# A nanobody against bacterial ribosomal protein bS16

The target was the bacterial small ribosomal subunit protein bS16: MLVKIRLMRIGSKKNPFYRIVATDSRSPRDGKFLEILGHYDPRKKPHHVEINTDRVKDWISKGAQPTVRVGRLISELN

The starting nanobody, numbered sequentially along its chain, was: QVQLQESGGGLVQAGGSLRLSCATSTHLSSLVDVAWFRQAPGKEREFVAVLLLVFNLTDYANSVKNRFTISRDNAKNTVYLQMNSLKPEDTAVYYCAAGLQFGRYKSPESWDNWGQGTQVTVSS

Predicted starting complex, target first:
Amino acid sequence: MLVKIRLMRIGSKKNPFYRIVATDSRSPRDGKFLEILGHYDPRKKPHHVEINTDRVKDWISKGAQPTVRVGRLISELN
Amino acid sequence: QVQLQESGGGLVQAGGSLRLSCATSTHLSSLVDVAWFRQAPGKEREFVAVLLLVFNLTDYANSVKNRFTISRDNAKNTVYLQMNSLKPEDTAVYYCAAGLQFGRYKSPESWDNWGQGTQVTVSS
């Protein structure tokens, strides 16, 4: 099983809000996820990001791959 | 290809401190993670610490937690390993490694870019 760390939109196009999730790479974008790792609110200033760091580290250490979008998002906020 | 150069090794008494440096040939922003591994004589290369640059998160081998700290200086394209409360068991060649994509960061086999190593010797 290849796990990805990706953004899942739970708001709308006009009011976006996102979860950061661990998911099976073969799951549909809106399908079930394995674990919620955090959330991202682009409407706040500065943009609000909460991440469960211990869980993120555990998934990555086991070979989970952040998507390009997650990598760019986090890179832009740091 | 990312070129890496370790420095800062040497001989130190037990309980002492050293800071290792890993200079990279590229901006740290082009990397996803940088790690330190070590290899004692007759042993396999083992994980010491990682800095997940994108997430600004760190992880450590249990044997070095609370004694070693990994950090960075983006302006100098350098990652550091501060080693405190050193023990004779920490004696090894220390290698840095850098990644352009995520992988199983505790496994030496997951890394393609390595430095040449720097010797750390901790005397009793």
């Amino acid at each position: 099983m290849l796990v990805k760390i990706r953004l899942m939109r739970i708001g709308s196009k006009k009011n976006p809000f996102y979860r950061i999730v661990a998911t099976d790479s073969r799951s549909p974008r809106d399908g079930k996820f394995l674990e919620i790792l955090g959330h991202y609110d682009p409407r706040k200033k500065p943009h609000h990001v909460e991440i469960n760091t211990d869980r993120v580290k555990d998934w990555i250490s086991k070979g989970a791959q952040p998507t390009v979008r997650v990598g760019r998002l986090i890179s832009e906020l740091n | 290809q990312v070129q890496l150069q370790e420095s800062g090794g040497g001989l130190v008494q037990a309980g002492g401190s050293l800071r290792l440096s890993c200079a990279t040939s590229t901006h740290l922003s082009s990397l996803v993670d940088v790690a330190w591994f070590r290899q004692a004589p007759g042993k396999e290369r083992e994980f010491v610490a990682v800095l997940l640059l994108v997430f600004n998160l760190t992880d450590y081998a249990n044997s070095v937690k609370n004694r070693f700290t990994i950090s960075r200086d983006n302006a100098k394209n350098t990652v550091y390993l501060q080693m405190n409360s050193l023990k004779p068991e920490d004696t090894a060649v220390y290698y840095c490694a850098a990644g352009l994509q995520f992988g199983r960061y505790k496994s030496p086999e997951s890394w393609d870019n390595w430095g040449q190593g720097t010797q750390v010797t901790v005397s009793s």

All structures and effects on binding described here were a prediction model's presumably reasonable guesses, not measurements.

## Q to R at position 101

The first design changed Q to R at position 101 in the binder's CDR3, where the glutamine had no stable contact with the target. The change was predicted to be neutral and was not kept. The arginine found no steady partner either, which probably explained why the added charge mattered so little.

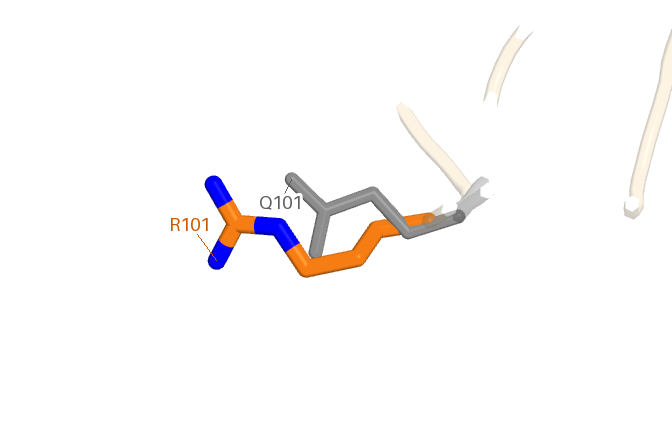
Q to R at position 101, with the old side chain gray and the new one orange; target residues, blue in close-ups, were too distant to draw here. Dashes in these pictures mark polar contacts in a single prediction; a bond that most other predictions lack is treated as absent in the text.

## L to N at position 52, F to G at position 102

This design combined L to N at position 52 in CDR2 with F to G at position 102 in CDR3. L52 had grazed target K57 and I60, while F102 had rested on target I60 and P66 and made a backbone hydrogen bond to Q65. Predicted binding was far weaker than for the parent, still the starting sequence. No reliable complex emerged, perhaps because both changes removed nonpolar surface near target I60.

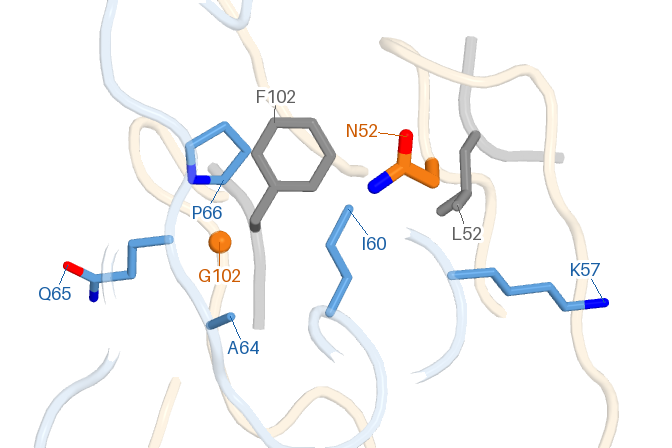
L to N at position 52 and F to G at position 102, with target K57, I60, Q65 and P66.

## L to A at position 52, N to F at 56, D to W at 59

Three CDR2 changes came together: L to A at position 52, N to F at position 56 and D to W at position 59. The old residues had touched the target only lightly, L52 at K57 and I60, N56 at N78, and D59 at K57. The design scored far below the parent. Its placement was uncertain, and no single change could be blamed.

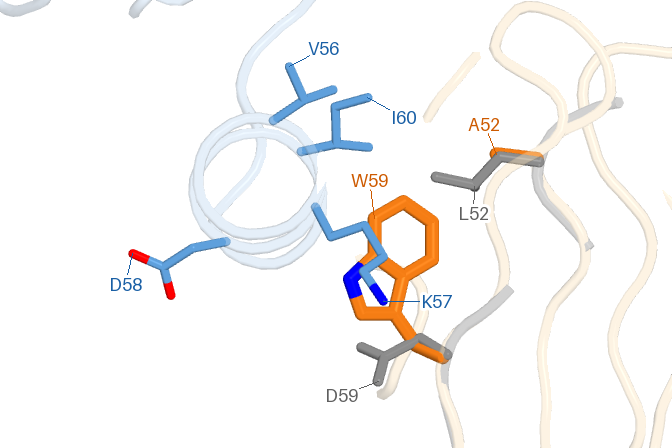
L to A at position 52 and D to W at position 59, overlaid on the parent's pose beside target V56, K57, D58 and I60.

## Y to D at position 105

In CDR3, Y to D at position 105 replaced a tyrosine that lay against target I60 and S61 and hydrogen-bonded to the backbone of K57. The change was predicted to be deleterious. The nanobody adopted a different pose, in which D105 had no lasting contact. A short, charged side chain probably could not cover target I60 as the ring had.

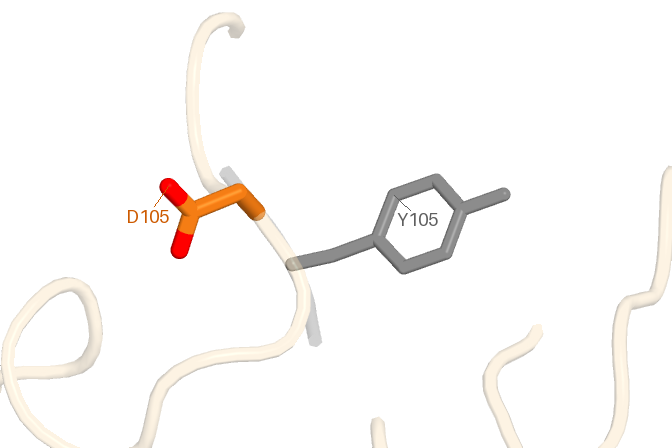
Y to D at position 105, with the parent overlaid on the new pose and no target residue near enough to draw.

## L to V at position 57, F to L at position 102

L to V at position 57 in CDR2 was paired with F to L at position 102. Binder L57 had leaned on target T53 and K57, and F102 on target I60 and P66. Predicted binding was much weaker, with no dependable pose. Both replacements were hydrophobic but smaller, suggesting that size or shape mattered at one site at least.

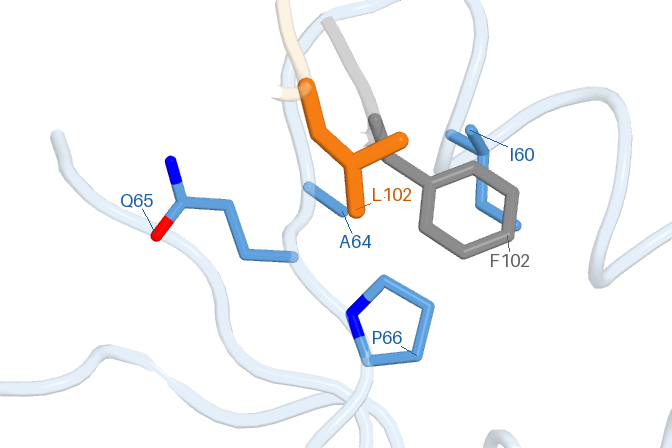
F to L at position 102, with target I60, A64, Q65 and P66.

## L to R at position 52, L to I at 57, K to R at 106

The next design carried L to R at position 52, L to I at position 57 and, in CDR3, K to R at position 106. L52 had brushed target K57 and I60, L57 had met target T53 and K57, and K106 had just reached target S61. It scored far below the parent and could not be placed reliably. Repulsion between binder R52 and target K57 was one possible cause, but the changes were not separated.

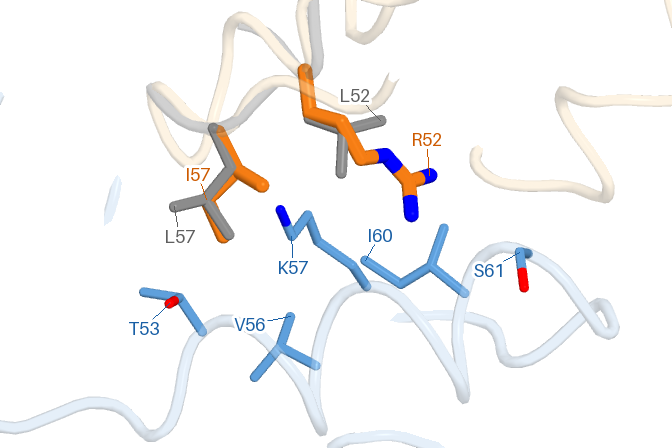
L to R at position 52 and L to I at position 57, overlaid on the parent's pose near target T53, K57, I60 and S61.

## F to Y at position 102

F to Y at position 102 added a hydroxyl to the ring that sat on target I60 and P66, beside a backbone hydrogen bond to target Q65. Predicted binding was far stronger, and this design became the parent. Y102 made the same contacts as the phenylalanine, so these did not explain the gain. The hydroxyl may have suited a partly exposed ring edge while leaving the aromatic packing intact.

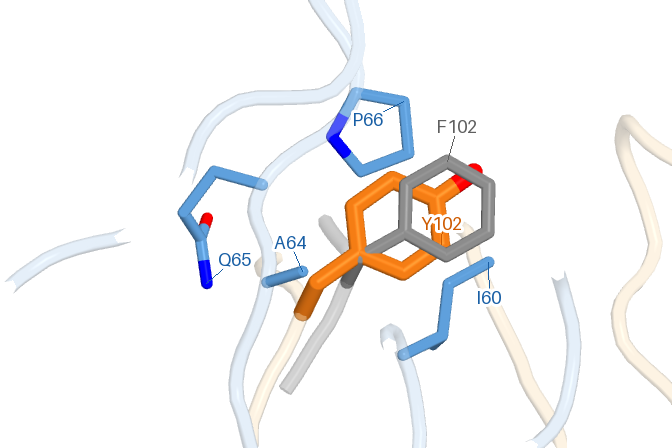
F to Y at position 102, with target I60, A64, Q65 and P66.

## L to V at position 52, F to Y at 55, D to Y at 59

CDR2 received L to V at position 52, F to Y at position 55 and D to Y at position 59. In the new parent, L52 rested against target I60, F55 occupied a hydrophobic patch of target V56, I60, P66, V70 and I74, and D59 skimmed target K57. The combination was predicted to be strongly deleterious. It may have disturbed the packing around target I60, but there was no trustworthy pose to confirm this.

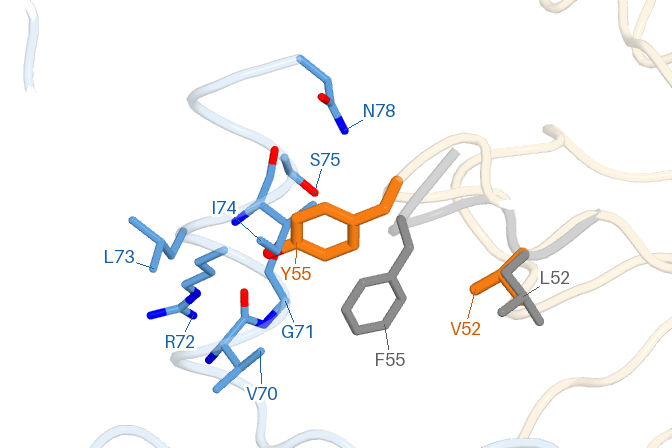
L to V at position 52 and F to Y at position 55, overlaid on the parent's pose with target V70 through S75 and N78.

## F to T at position 55

F to T at position 55 put a small, partly polar residue in place of the ring on the target's hydrophobic patch. The design scored far below the parent. T55 retained target P66 and I74 and gained backbone hydrogen bonds with S75 and N78, but lost V56, I60 and V70. Elsewhere, binder N56, L57 and Y102 gained packing, while Y102 and R104 lost their hydrogen bonds to target Q65 and K62. The new contacts apparently did not repay the lost nonpolar burial and CDR3 bonds.

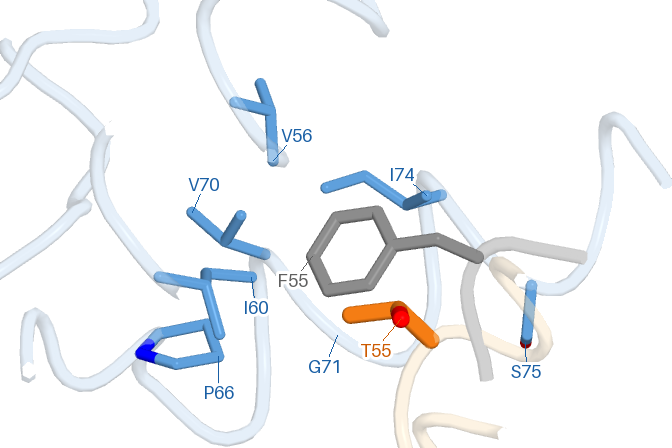
F to T at position 55, with target V56, I60, P66, V70, I74 and S75.

## F to Y at position 55

Made alone, F to Y at position 55 added a hydroxyl to the ring lying among target V56, I60, P66, V70 and I74. Predicted binding was weaker. Y55 gained target G71 but no longer reached V56 or V70, and among other shifts, binder Y102 traded its hydrogen bond to target Q65 for packing. The hydroxyl favored at position 102 was probably costly to bury in this nonpolar patch.

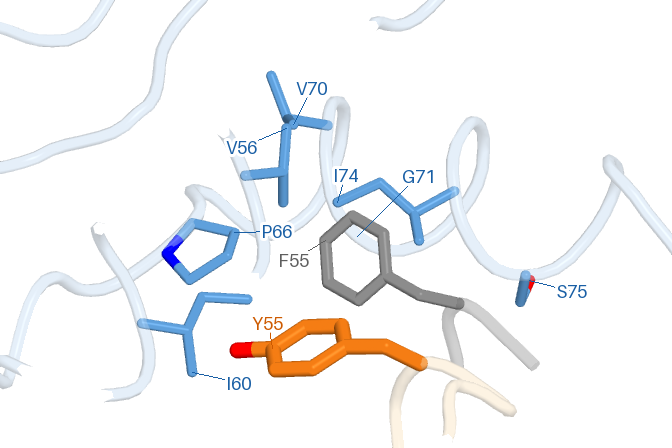
F to Y at position 55, with target V56, I60, P66, V70, G71 and I74.

## L to G at position 57

L to G at position 57 removed the side chain that lay against target T53 and K57. This was predicted to be highly deleterious, and no convincing complex formed. The leucine had probably covered the nonpolar parts of those target residues, whereas glycine offered no such surface and may also have loosened CDR2.

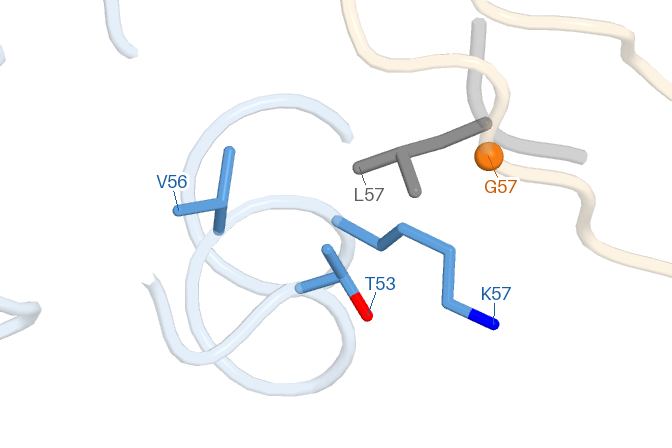
L to G at position 57, with target T53, V56 and K57.

## F to N at position 55

F to N at position 55 exchanged the ring on target V56, I60, P66, V70 and I74 for a small amide. The design scored far below the parent and had no well-defined pose. Like the threonine and tyrosine results, this suggested that the patch accommodated polar groups poorly.

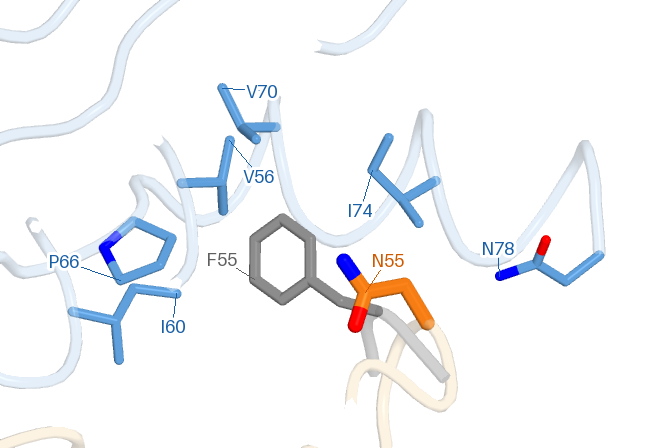
F to N at position 55, overlaid on the parent's pose among target V56, I60, P66, V70 and I74.

## L to Y at position 52

L to Y at position 52 enlarged a side chain that nestled against target I60. Predicted binding was much weaker. With no reliable pose the cause remained uncertain, but leucine may have given a close fit, against the target or within the nanobody, that tyrosine could not reproduce.

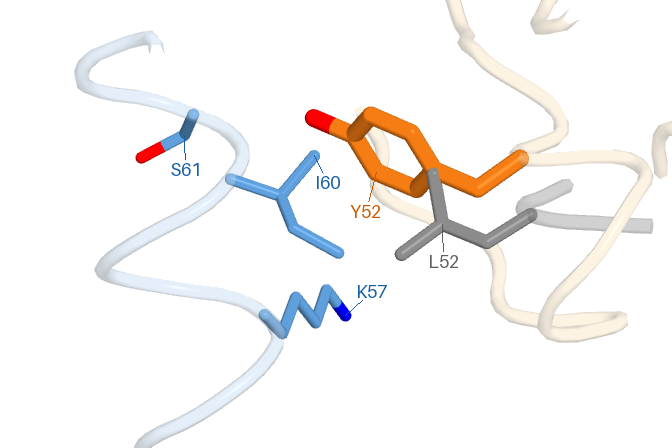
L to Y at position 52, with target K57, I60 and S61.

## F to L at position 55, Y to E at 102, R to S at 104

This design joined F to L at position 55, Y to E at position 102 and R to S at position 104. F55 had filled the hydrophobic patch, Y102 had covered target I60 and P66, and R104 had lain along target K62 and hydrogen-bonded to its backbone. Together the changes were predicted to be strongly deleterious, and the complex was ill-defined. A carboxylate facing target I60 and P66 was a plausible cause, though not one tested alone.

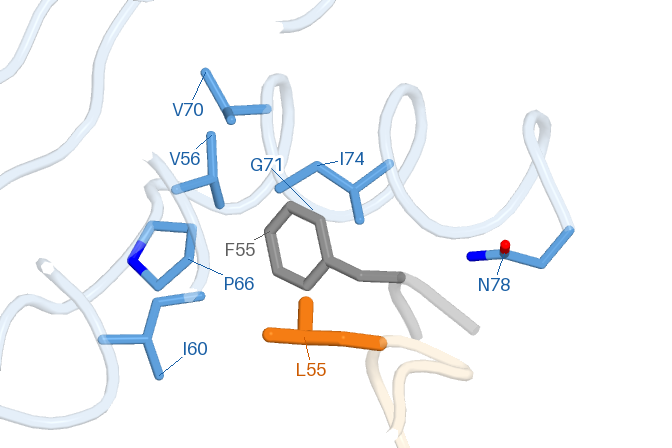
F to L at position 55, with target V56, I60, P66, V70, G71 and I74.

## L to Y at position 57, Y to Q at position 105

L to Y at position 57 accompanied Y to Q at position 105. L57 had contacted target T53 and K57, while Y105 had covered target I60 and S61 and bonded to the K57 backbone. The pair scored far below the parent and yielded no credible pose. Crowding at binder position 57, loss of the ring at 105, or both could have been responsible.

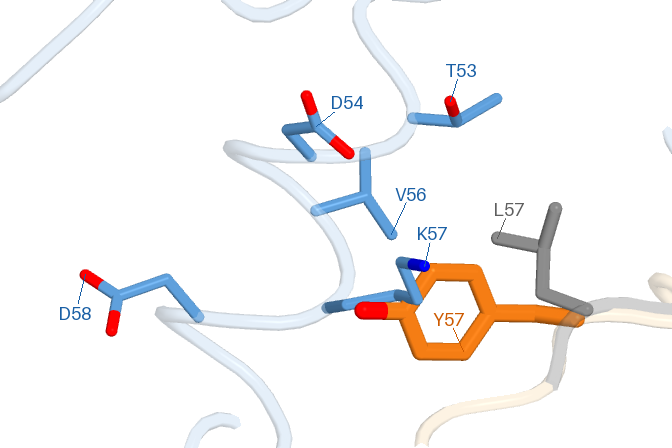
L to Y at position 57, overlaid on the parent's pose beside target T53, D54, V56, K57 and D58.

## F to L at position 55, S to D at position 107

Here F to L at position 55 came with S to D at position 107 in CDR3. F55 had touched target V56, I60, P66, V70 and I74, whereas S107 had no regular partner. Predicted binding was stronger, and both changes passed into the parent.

L55 sat on target P66, G71 and I74, and D107 made no steady contact. Binder L57 gained target I74, while L52 and V54 lost their packing on target I60 and G71. Leucine plausibly suited the patch by keeping it nonpolar, but the contacts did not clearly explain the gain, and neither change could be credited alone.

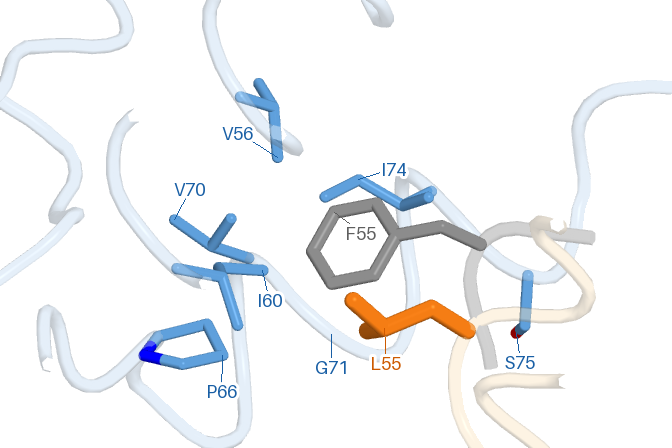
F to L at position 55, with target V56, I60, P66, V70, G71 and I74.

## K to H at position 106

K to H at position 106 replaced a lysine that now lay against target S61. The design scored below the parent. H106 only grazed that serine, although binder L52 regained target I60. The shorter, stiffer and mostly uncharged histidine may have lacked the lysine's reach or charge.

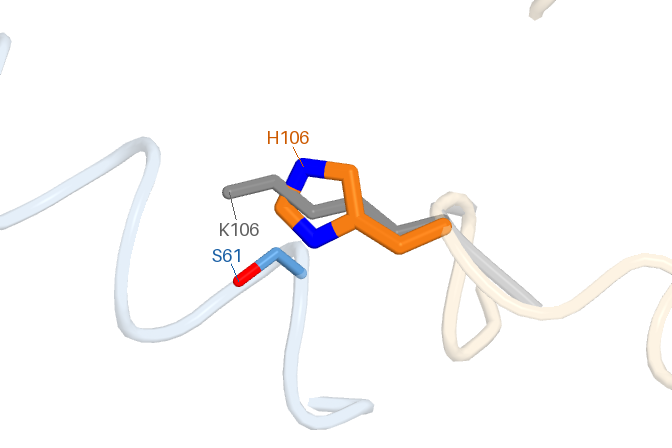
K to H at position 106, with target S61.

## D to S at position 33, L to P at 53, K to R at 106

This design made one change in each CDR: D to S at position 33, L to P at position 53 and K to R at position 106. Of the old residues, only K106 had a steady target contact, with S61. The combination was predicted to be beneficial, and all three changes were kept.

S33 and P53 had no persistent contacts, and R106 only brushed target S61. However, binder Y102 gained packing on target I60 and Q65, and Y105 formed a hydrogen bond with target S61 through both backbones. Binder L55 and L57 lost target I74, and L57 also lost T53. The benefit may have come indirectly from altered loop shapes, and could not be assigned to one change.

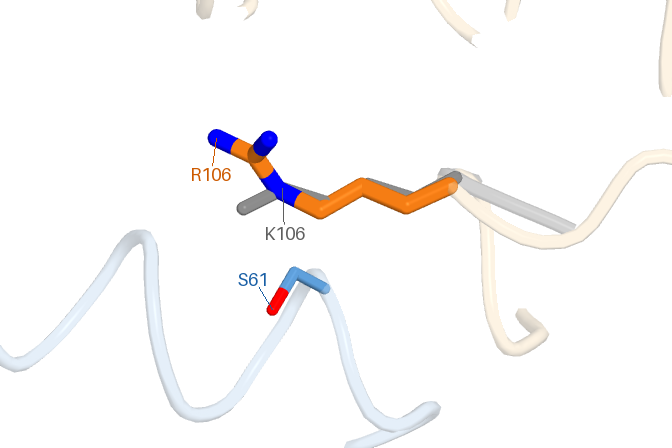
K to R at position 106, with target S61.

## The final design and what the target favored

The best design was: QVQLQESGGGLVQAGGSLRLSCATSTHLSSLVSVAWFRQAPGKEREFVAVLLPVLNLTDYANSVKNRFTISRDNAKNTVYLQMNSLKPEDTAVYYCAAGLQYGRYRDPESWDNWGQGTQVTVSS

It scored far above the start and had a confidently predicted interface. Its new residues were S33, P53, L55, Y102, R106 and D107.

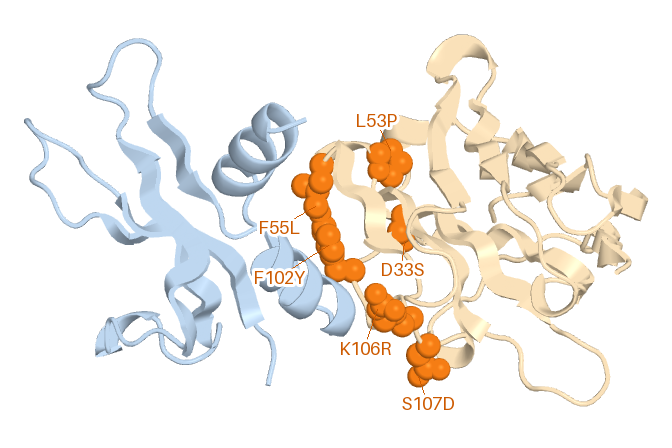
The final complex, with the target pale blue, the binder pale orange and the side chains that differed from the start as orange spheres.

The predictions favored a binder that gripped the target from K57 to G71 with CDR2 and CDR3. In CDR3, they favored tyrosines at position 102, against target I60, Q65 and P66, and at position 105, against target I60 and S61. Binder T58, G103 and Y105 added hydrogen bonds involving backbone atoms, to target K57, G63 and S61, while binder D59 and R104 rested on target K57 and K62, respectively. A long, basic side chain appeared preferable to histidine at binder position 106.

In CDR2, the predictions favored a wholly nonpolar leucine or phenylalanine at position 55, beside target P66, and leucines at positions 52 and 57. Every design that replaced either of those two leucines scored far below its parent, although most carried other changes too. The predictions also argued against polar groups at binder position 55 and against losing the aromatic ring at 105 or, judging only from combined changes, at 102.